Scientist: The site we want a nanobody to cover is largely helical, and it mixes acidic and basic side chains with hydrophobic patches. How does a binder satisfy all of them at once? The target is a DUF1871 domain-containing protein from Bacilli, possibly just one domain of it.

Target sequence: MNQMDNIEMNQKCVHLLEQWDPFSYGTDSYSTETADVVAALQNIDDPTTLAKVIQRVYEYSFEQWIPFEQCVAIAYKLIAVKFEAKCII

Starting nanobody: QVQLVESGGGSVQAGGSLRLSCAASGSTSGILAMGWYRQAPGKQRELVAAIFRRGGTKYADFVKGRFTISRDNAKNTVYLQMNSLKPEDTAVYYCKAENAYSVGDLSSDDYWGQGTQVTVSS

Here is the predicted structure of the unmutated complex.
Amino acid sequence: MNQMDNIEMNQKCVHLLEQWDPFSYGTDSYSTETADVVAALQNIDDPTTLAKVIQRVYEYSFEQWIPFEQCVAIAYKLIAVKFEAKCII
Amino acid sequence: QVQLVESGGGSVQAGGSLRLSCAASGSTSGILAMGWYRQAPGKQRELVAAIFRRGGTKYADFVKGRFTISRDNAKNTVYLQMNSLKPEDTAVYYCKAENAYSVGDLSSDDYWGQGTQVTVSS
């Protein structure tokens, strides 16, 4: 993975997570959690595993948990971006 | 990788006070919460207090307002102020850092300190 692909992947994933806004607090309310999830995405290829990290990160920050199915939905979008960036053939 | 170093344990008479410190070092960006657990001989390890990244706190029922957890984010250090100590508080106190990645098929675990002995004499 070259540096340009990683930068583009991260920017796209940050945007997706900011727009997700699972608690309706506004798109600028999640900068810490977004950074945690994007860092996790570097080493996770399985959407279910990523969803568990997402749920844990947001629950610990806001003391509210997100239903797992919603975490899976955003995780698939993030993994799709990662897969696209890797150009896996 | 995170290293946790506890300090401040020791011996004290009932009714006394101690302040425990837990300094975290290394790659601390994935730590979601830090807290204190204790284990008396022959008992299971149990939560004492935790502090979350955004400042929320949680205390075990047996604390009953006697202990206060606090955090210095600049130093990555968590403190446990223990007042009105009782002989029943005698235990090894462990610092724990809860890791974002301690889920399912990831090989990462939460982080534990080595423990510090607290002994309360009657």
């Amino acid at each position: 993975m070259n540096q340009m692909d990683n930068i583009e992947m991260n920017q796209k994933c940050v945007h997706l997570l900011e727009q997700w806004d699972p608690f309706s607090y506004g798109t600028d309310s999640y900068s810490t959690e977004t950074a945690d999830v994007v860092a996790a995405l570097q080493n996770i290829d399985d959407p279910t595993t990523l969803a568990k990290v997402i749920q844990r990160v947001y629950e610990y920050s806001f003391e509210q948990w997100i239903p797992f199915e919603q975490c899976v939905a955003i995780a698939y979008k993030l993994i799709a971006v990662k897969f696209e960036a890797k150009c896996i053939i | 990788q995170v290293q946790l170093v506890e300090s401040g344990g020791g011996s004290v008479q009932a009714g006394g006070s101690l302040r425990l410190s837990c300094a975290a070092s290394g790659s601390t960006s994935g730590i979601l919460a830090m807290g204190w657990y204790r284990q008396a001989p022959g008992k299971q390890r149990e939560l004492v207090a935790a502090i979350f990244r955004r400042g929320g706190t949680k205390y075990a029922d047996f604390v009953k307002g006697r202990f206060t957890i606090s955090r210095d984010n600049a130093k990555n250090t968590v403190y446990l102020q223990m007042n009105s100590l009782k002989p029943e508080d005698t235990a090894v106190y462990y610092c724990k850092a809860e890791n974002a990645y301690s889920v399912g098929d990831l090989s990462s675990d939460d982080y534990w300190g080595q423990g510090t002995q607290v002994t309360v004499s009657s």

Colleague: It has to place each kind of chemistry opposite a suitable partner. All structures and binding outcomes here are computed estimates, and none has been measured. Numbering is sequential along each chain, not by an antibody scheme. Each candidate is compared with the reference, the best design so far, which begins as the starting nanobody.

Scientist: What does F52L do in the binder's CDR2?

Colleague: It is predicted to leave binding about the same, so the reference stays. F52 only grazes target Y60 and E63, whereas leucine packs against both. Elsewhere, binder D105 loses its contacts with target T49 but also escapes the like charge of target D46. These changes may offset one another.

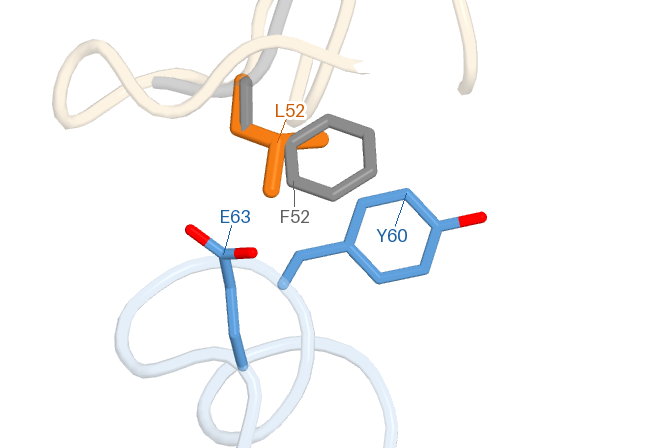
F52L beside target Y60 and E63, with the old side chain gray, the new one orange and target residues blue. The close-ups each come from a single predicted structure, whose polar contacts are dashed; the text goes by what most predictions agree on, which may be fewer bonds.

Scientist: And next door, R53N?

Colleague: That is predicted to impair binding. R53 lies against target T32 and forms a salt bridge with target D36. The candidate has no reliable pose, so its contacts are unknown, but a short, neutral asparagine probably cannot replace that long, charged arm.

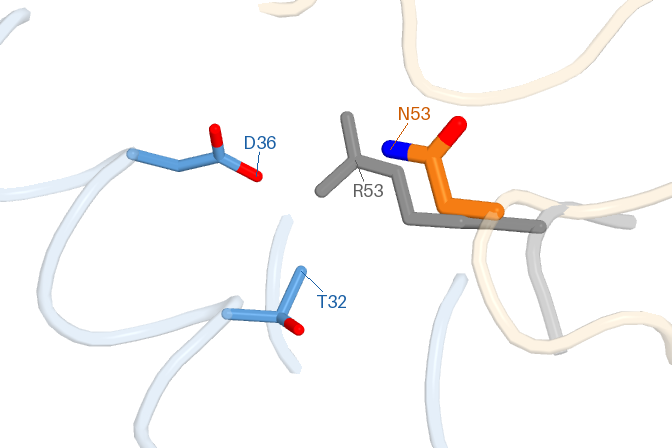
R53N with target T32 and D36.

Scientist: What about D105T in CDR3?

Colleague: Binding is predicted to weaken. D105 packs and hydrogen-bonds with target T49, but sits near the acidic target D46. Threonine removes that charge conflict and can still form hydrogen bonds, so with its placement uncertain, the contacts don't explain the loss.

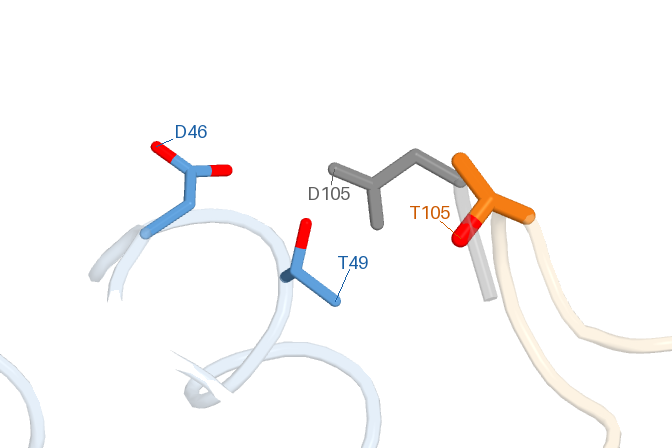
D105T with target D46 and T49.

Scientist: Suppose N99S and D105G go in together, both in CDR3.

Colleague: The pair is predicted to impair binding and leaves the pose unresolved. N99 makes a backbone hydrogen bond to target R56, which serine could in principle keep. Glycine removes the side chain facing target T49 and makes the loop more flexible. Either edit could be responsible.

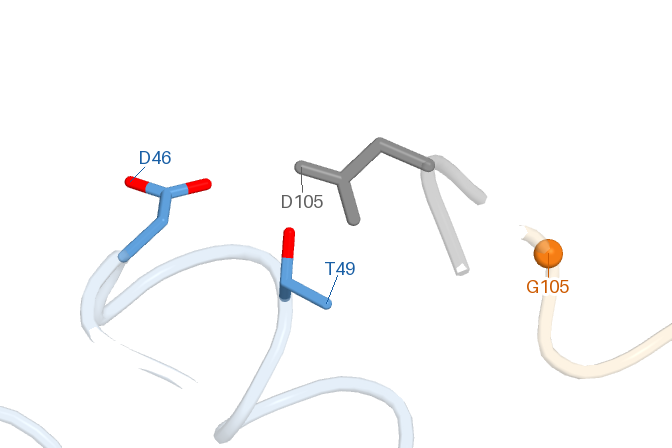
D105G, laid onto the reference pose, with target D46 and T49.

Scientist: How about S29I and L32D in CDR1, with L106F in CDR3?

Colleague: They are predicted to impair binding severely, and no dependable pose emerges. Binder S29 has no stable contact, L106 rests on target T49, and L32 packs against target R56, V57 and Y60. Burying an aspartate in that patch is a plausible cost, though the three effects can't be separated.

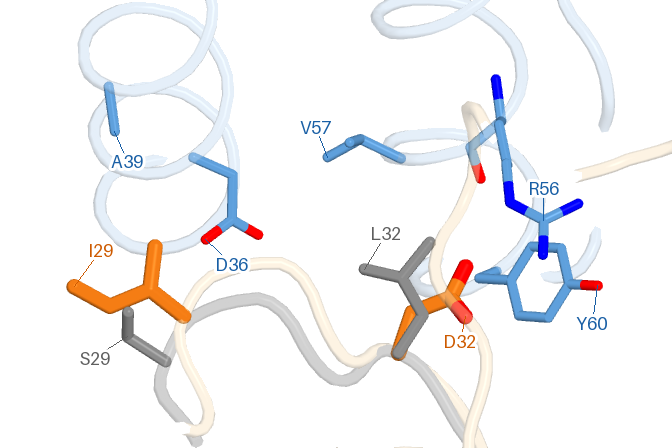
L32D and S29I, laid onto the reference pose, with target D36, A39, R56, V57 and Y60.

Scientist: What happens with R54Q in CDR2, plus N99Q and Y101R in CDR3?

Colleague: A large loss of binding is predicted. R54 forms a salt bridge with target E33, hydrogen-bonds to the backbone of target S29, and packs on target S61 and F62. Glutamine cannot supply the charge. But N99 at target R56 and Y101 on target A40 change too, and the pose is too uncertain to apportion blame.

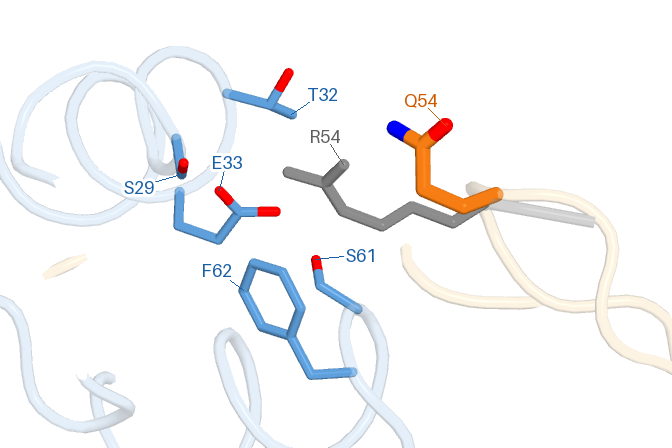
R54Q, laid onto the reference pose, with target S29, T32, E33, S61 and F62.

Scientist: And R54W with N99R?

Colleague: This is also predicted to impair binding badly, with no trustworthy pose. Tryptophan offers packing surface but no charge for target E33. Arginine at binder position 99 brings a positive charge near target R56. Both could contribute.

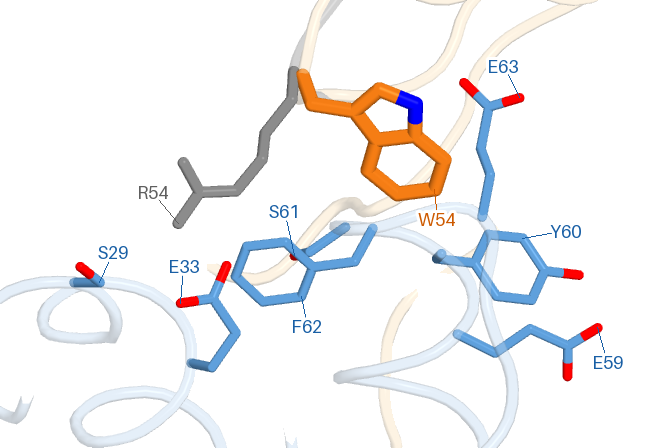
R54W, laid onto the reference pose, with target residues including S29, E33, S61 and F62.

Scientist: What if L32Q accompanies R53S?

Colleague: Predicted binding falls sharply, and the binder can't be placed with confidence. Glutamine puts a polar amide where leucine covers target V57 and Y60, while serine gives up the salt bridge to target D36. The latter fits the R53N result, but the share due to L32Q is unknown.

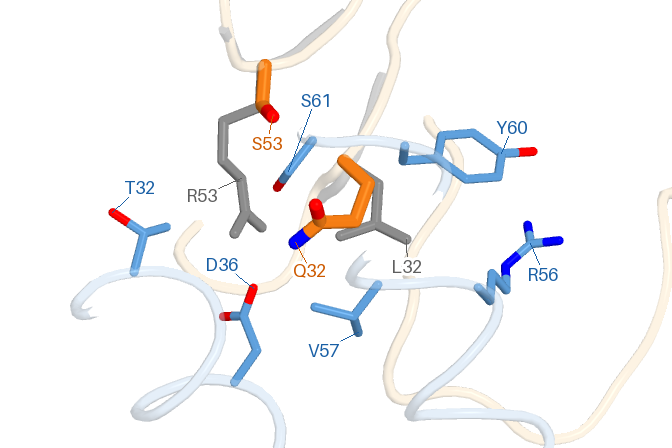
L32Q and R53S, laid onto the reference pose, with target T32, D36, R56, V57, Y60 and S61.

Scientist: Take S29R in CDR1, with S102L and D105E in CDR3.

Colleague: That combination is predicted to impair binding. Binder S29 has no lasting partner, and S102 just brushes target R56. Glutamate keeps the negative charge near target D46 while lengthening the side chain at target T49. Without a settled pose, the contacts identify no cause.

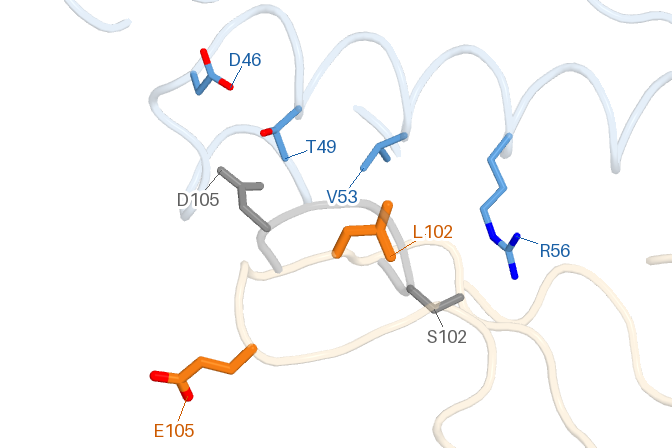
D105E and S102L, laid onto the reference pose, with target D46, T49, V53 and R56.

Scientist: What does L106F do alone?

Colleague: By itself, it is predicted to impair binding. Leucine packs on target T49, and a larger, rigid ring may fit that spot poorly, although there is no firm pose to confirm it. This edit may therefore account for part of the earlier loss with S29I and L32D.

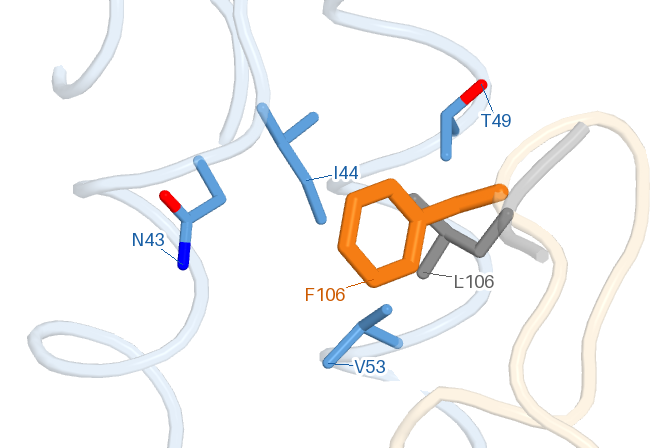
L106F with target N43, I44, T49 and V53.

Scientist: And G104Q, also in CDR3?

Colleague: It is predicted to improve binding, and this candidate becomes the reference. Neither glycine nor glutamine holds a consistent target contact here, so direct contacts don't explain the gain. Replacing glycine restricts the backbone, which might help the loop hold a useful shape.

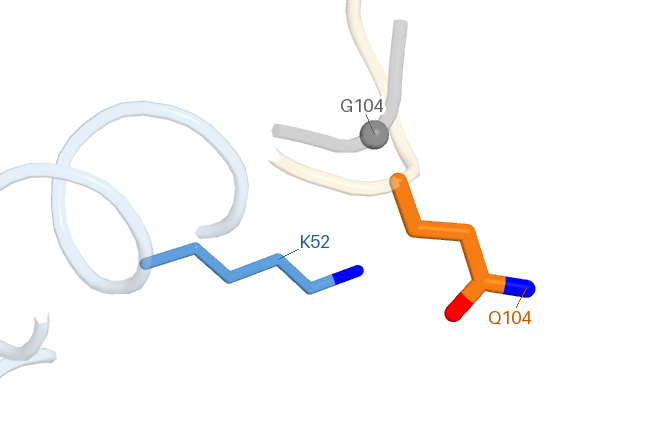
G104Q with target K52.

Scientist: With Q104 carried forward, what about R54S and Y101F?

Colleague: Together they are predicted to impair binding greatly, leaving the pose in doubt. Y101 now packs on target A40 and V53, and phenylalanine keeps the ring that could do so. Serine loses both the reach and the charge that R54 brings to target E33, making it the likelier cause, though it isn't isolated.

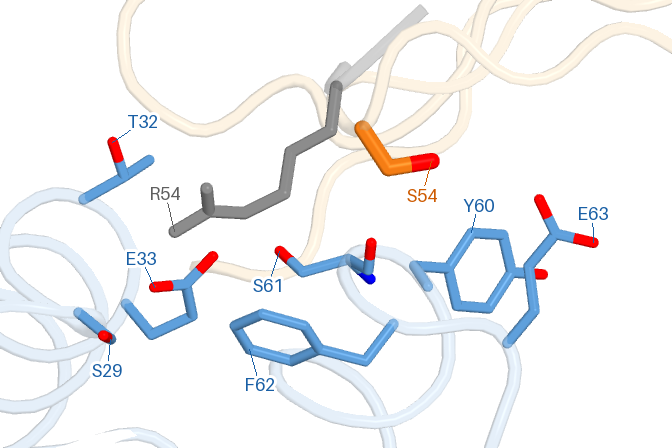
R54S, laid onto the reference pose, with target residues including S29, E33, S61 and F62.

Scientist: What about E98A in CDR3?

Colleague: That single edit is predicted to impair binding severely. E98 hydrogen-bonds to target Y60 and packs against it. No convincing pose remains, but alanine cannot make that side-chain bond and offers little surface, which suggests that E98 is an anchor.

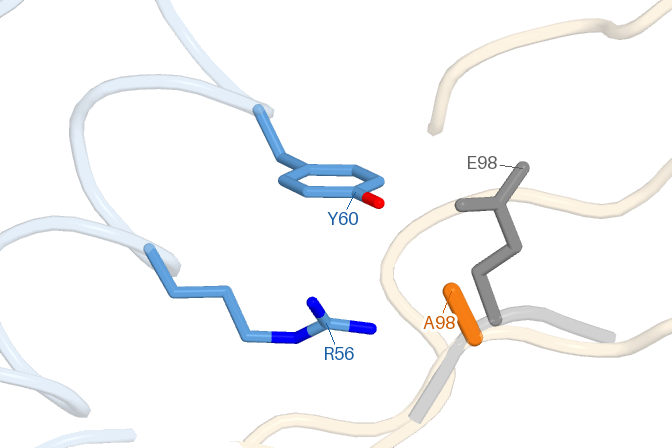
E98A with target R56 and Y60.

Scientist: How does R54M fare with A100V in CDR3?

Colleague: The prediction is a steep drop in binding, with no clear placement. Methionine is long and flexible like arginine, but cannot form the salt bridge to target E33. A100 lightly touches target V53, R56 and V57, where a branched valine could either fill space or crowd it.

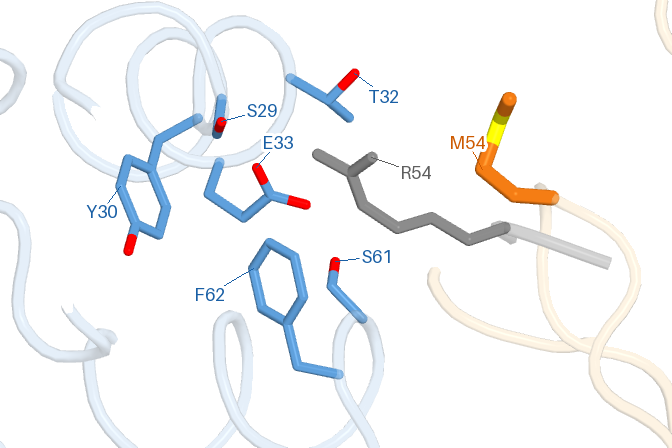
R54M, laid onto the reference pose, with target S29, Y30, T32, E33, S61 and F62.

Scientist: And A100V with R53E?

Colleague: These are predicted to impair binding heavily as well, and the pose is again unreliable. Charge reversal would turn the attraction to target D36 into repulsion. Still, both candidates containing A100V also lose an arginine, so valine's own effect stays unknown.

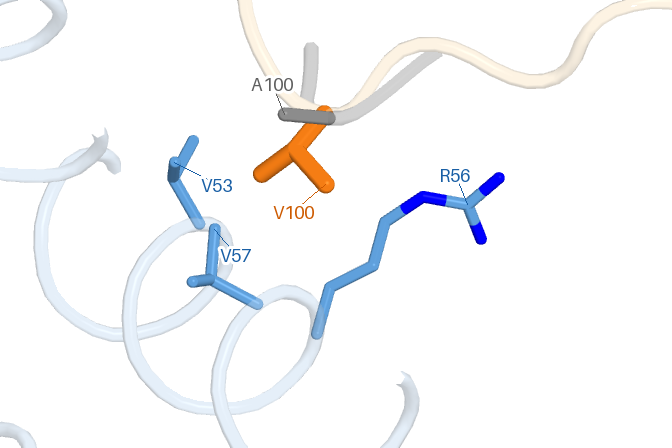
A100V, laid onto the reference pose, with target V53, R56 and V57.

Scientist: What if F52L and D105G are combined?

Colleague: The pair is predicted to improve binding and joins Q104 in the reference. At binder position 52, packing shifts from target Y60 to E63. D105 gives up its hydrogen bond to target T49 and the salt bridge it makes with target K52 in the outgoing reference, but the repulsion from target D46 goes too. Glycine merely skims T49, while binder V103 gains packing on target R56 and binder L106 on target I44.

The loop may be settling more snugly. Earlier, F52L was neutral and D105G was part of a predicted loss, both without Q104, so context may matter and neither edit gets sole credit.

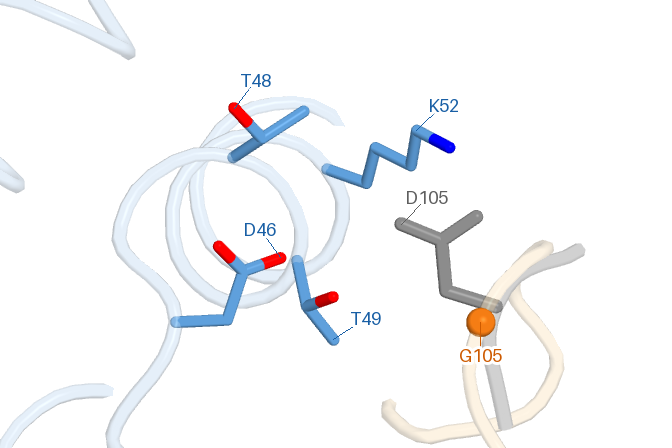
D105G with target D46, T48, T49 and K52.

Scientist: From there, what do R54L, E98Q and D110N do?

Colleague: They are predicted to impair binding drastically, with no credible pose. Three charges disappear: R54 opposite target E33, E98 at target Y60, and CDR3's D110, which forms a salt bridge with target R56. Amides can still hydrogen-bond but cannot form ion pairs. No one edit can be singled out.

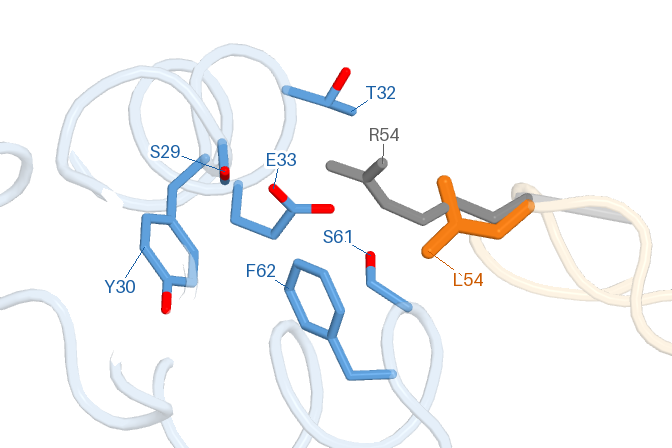
R54L, laid onto the reference pose, with target S29, Y30, T32, E33, S61 and F62.

Scientist: And E98Q with S102E?

Colleague: Predicted binding is much weaker, and the pose is undetermined. Glutamine is about the size of E98 but may be a poorer hydrogen-bond acceptor for target Y60. S102 has only a glancing contact with target R56. A glutamate there evidently doesn't compensate, and could itself be harmful.

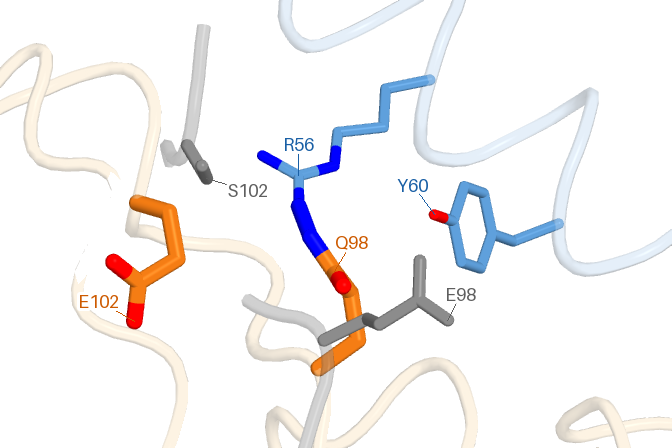
E98Q and S102E with target R56 and Y60.

Scientist: What about S29M in CDR1, K58H in CDR2 and Y101L in CDR3?

Colleague: The three are predicted to improve binding, giving a new reference. Binder S29 hardly reaches target D36, whereas methionine packs on target A39. K58 only grazes target E63, while histidine hydrogen-bonds to it. Leucine loses Y101's hydrogen bond to the backbone of target A40, but packs on both A40 and V53. Better coverage of those small hydrophobic side chains may help, as may the new bond, but the credit belongs to the set.

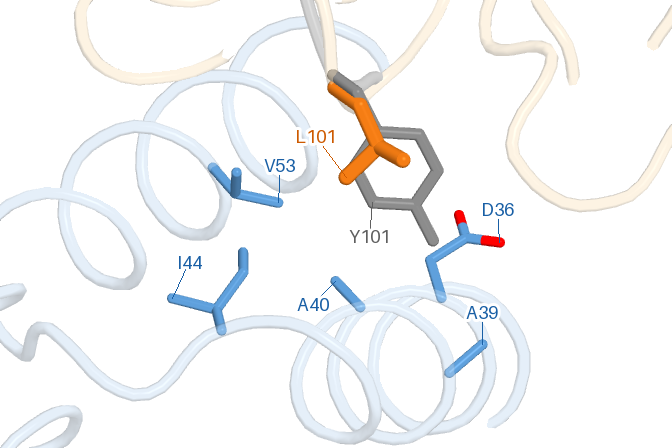
Y101L with target D36, A39, A40, I44 and V53.

Scientist: Which design is best overall?

Colleague: That one, carrying S29M, F52L, K58H, Y101L, G104Q and D105G. It is predicted to bind far better than the start, with moderate confidence in the modelled interface. Here Q104 does engage target K52, through packing and a backbone hydrogen bond.

Final sequence: QVQLVESGGGSVQAGGSLRLSCAASGSTMGILAMGWYRQAPGKQRELVAAILRRGGTHYADFVKGRFTISRDNAKNTVYLQMNSLKPEDTAVYYCKAENALSVQGLSSDDYWGQGTQVTVSS

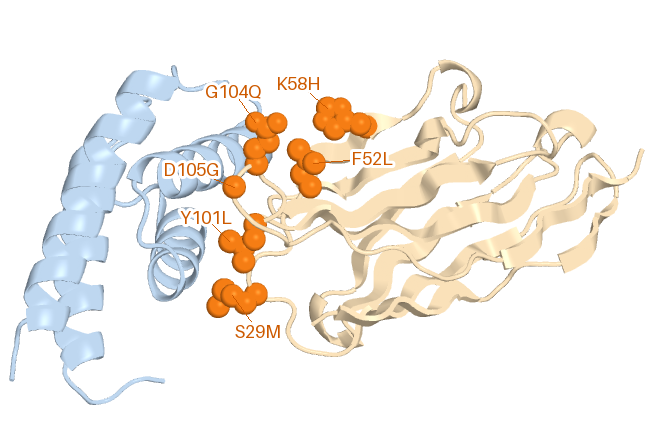
The final complex, with the target pale blue, the binder pale orange and the side chains that differ from the start as orange spheres.

Scientist: So what does this target want from a binder?

Colleague: The predictions favor long, positive side chains at binder positions 53 and 54, facing target D36 and E33. They favor glutamate at 98 for target Y60, with L32 and A33 packing on the same tyrosine. Target R56 is held by D110's salt bridge and N99's backbone bond. The evidence is most direct for R53 and E98, since R54, L32, N99 and D110 change only alongside other edits.

Around that core, they favor aliphatic packing: binder M29 on target A39, L101 on target A40 and V53, V103 on target K52, V53 and R56, and L106 on target I44 and T49. Binder L52 and H58 meet target E63. Glutamine is favored at 104, and glycine at 105 only in combination with Q104 and L52.

They argue against removing or reversing either arginine's charge, trimming E98, or placing phenylalanine at 106 or threonine at 105, and, less firmly, against polar residues at 32.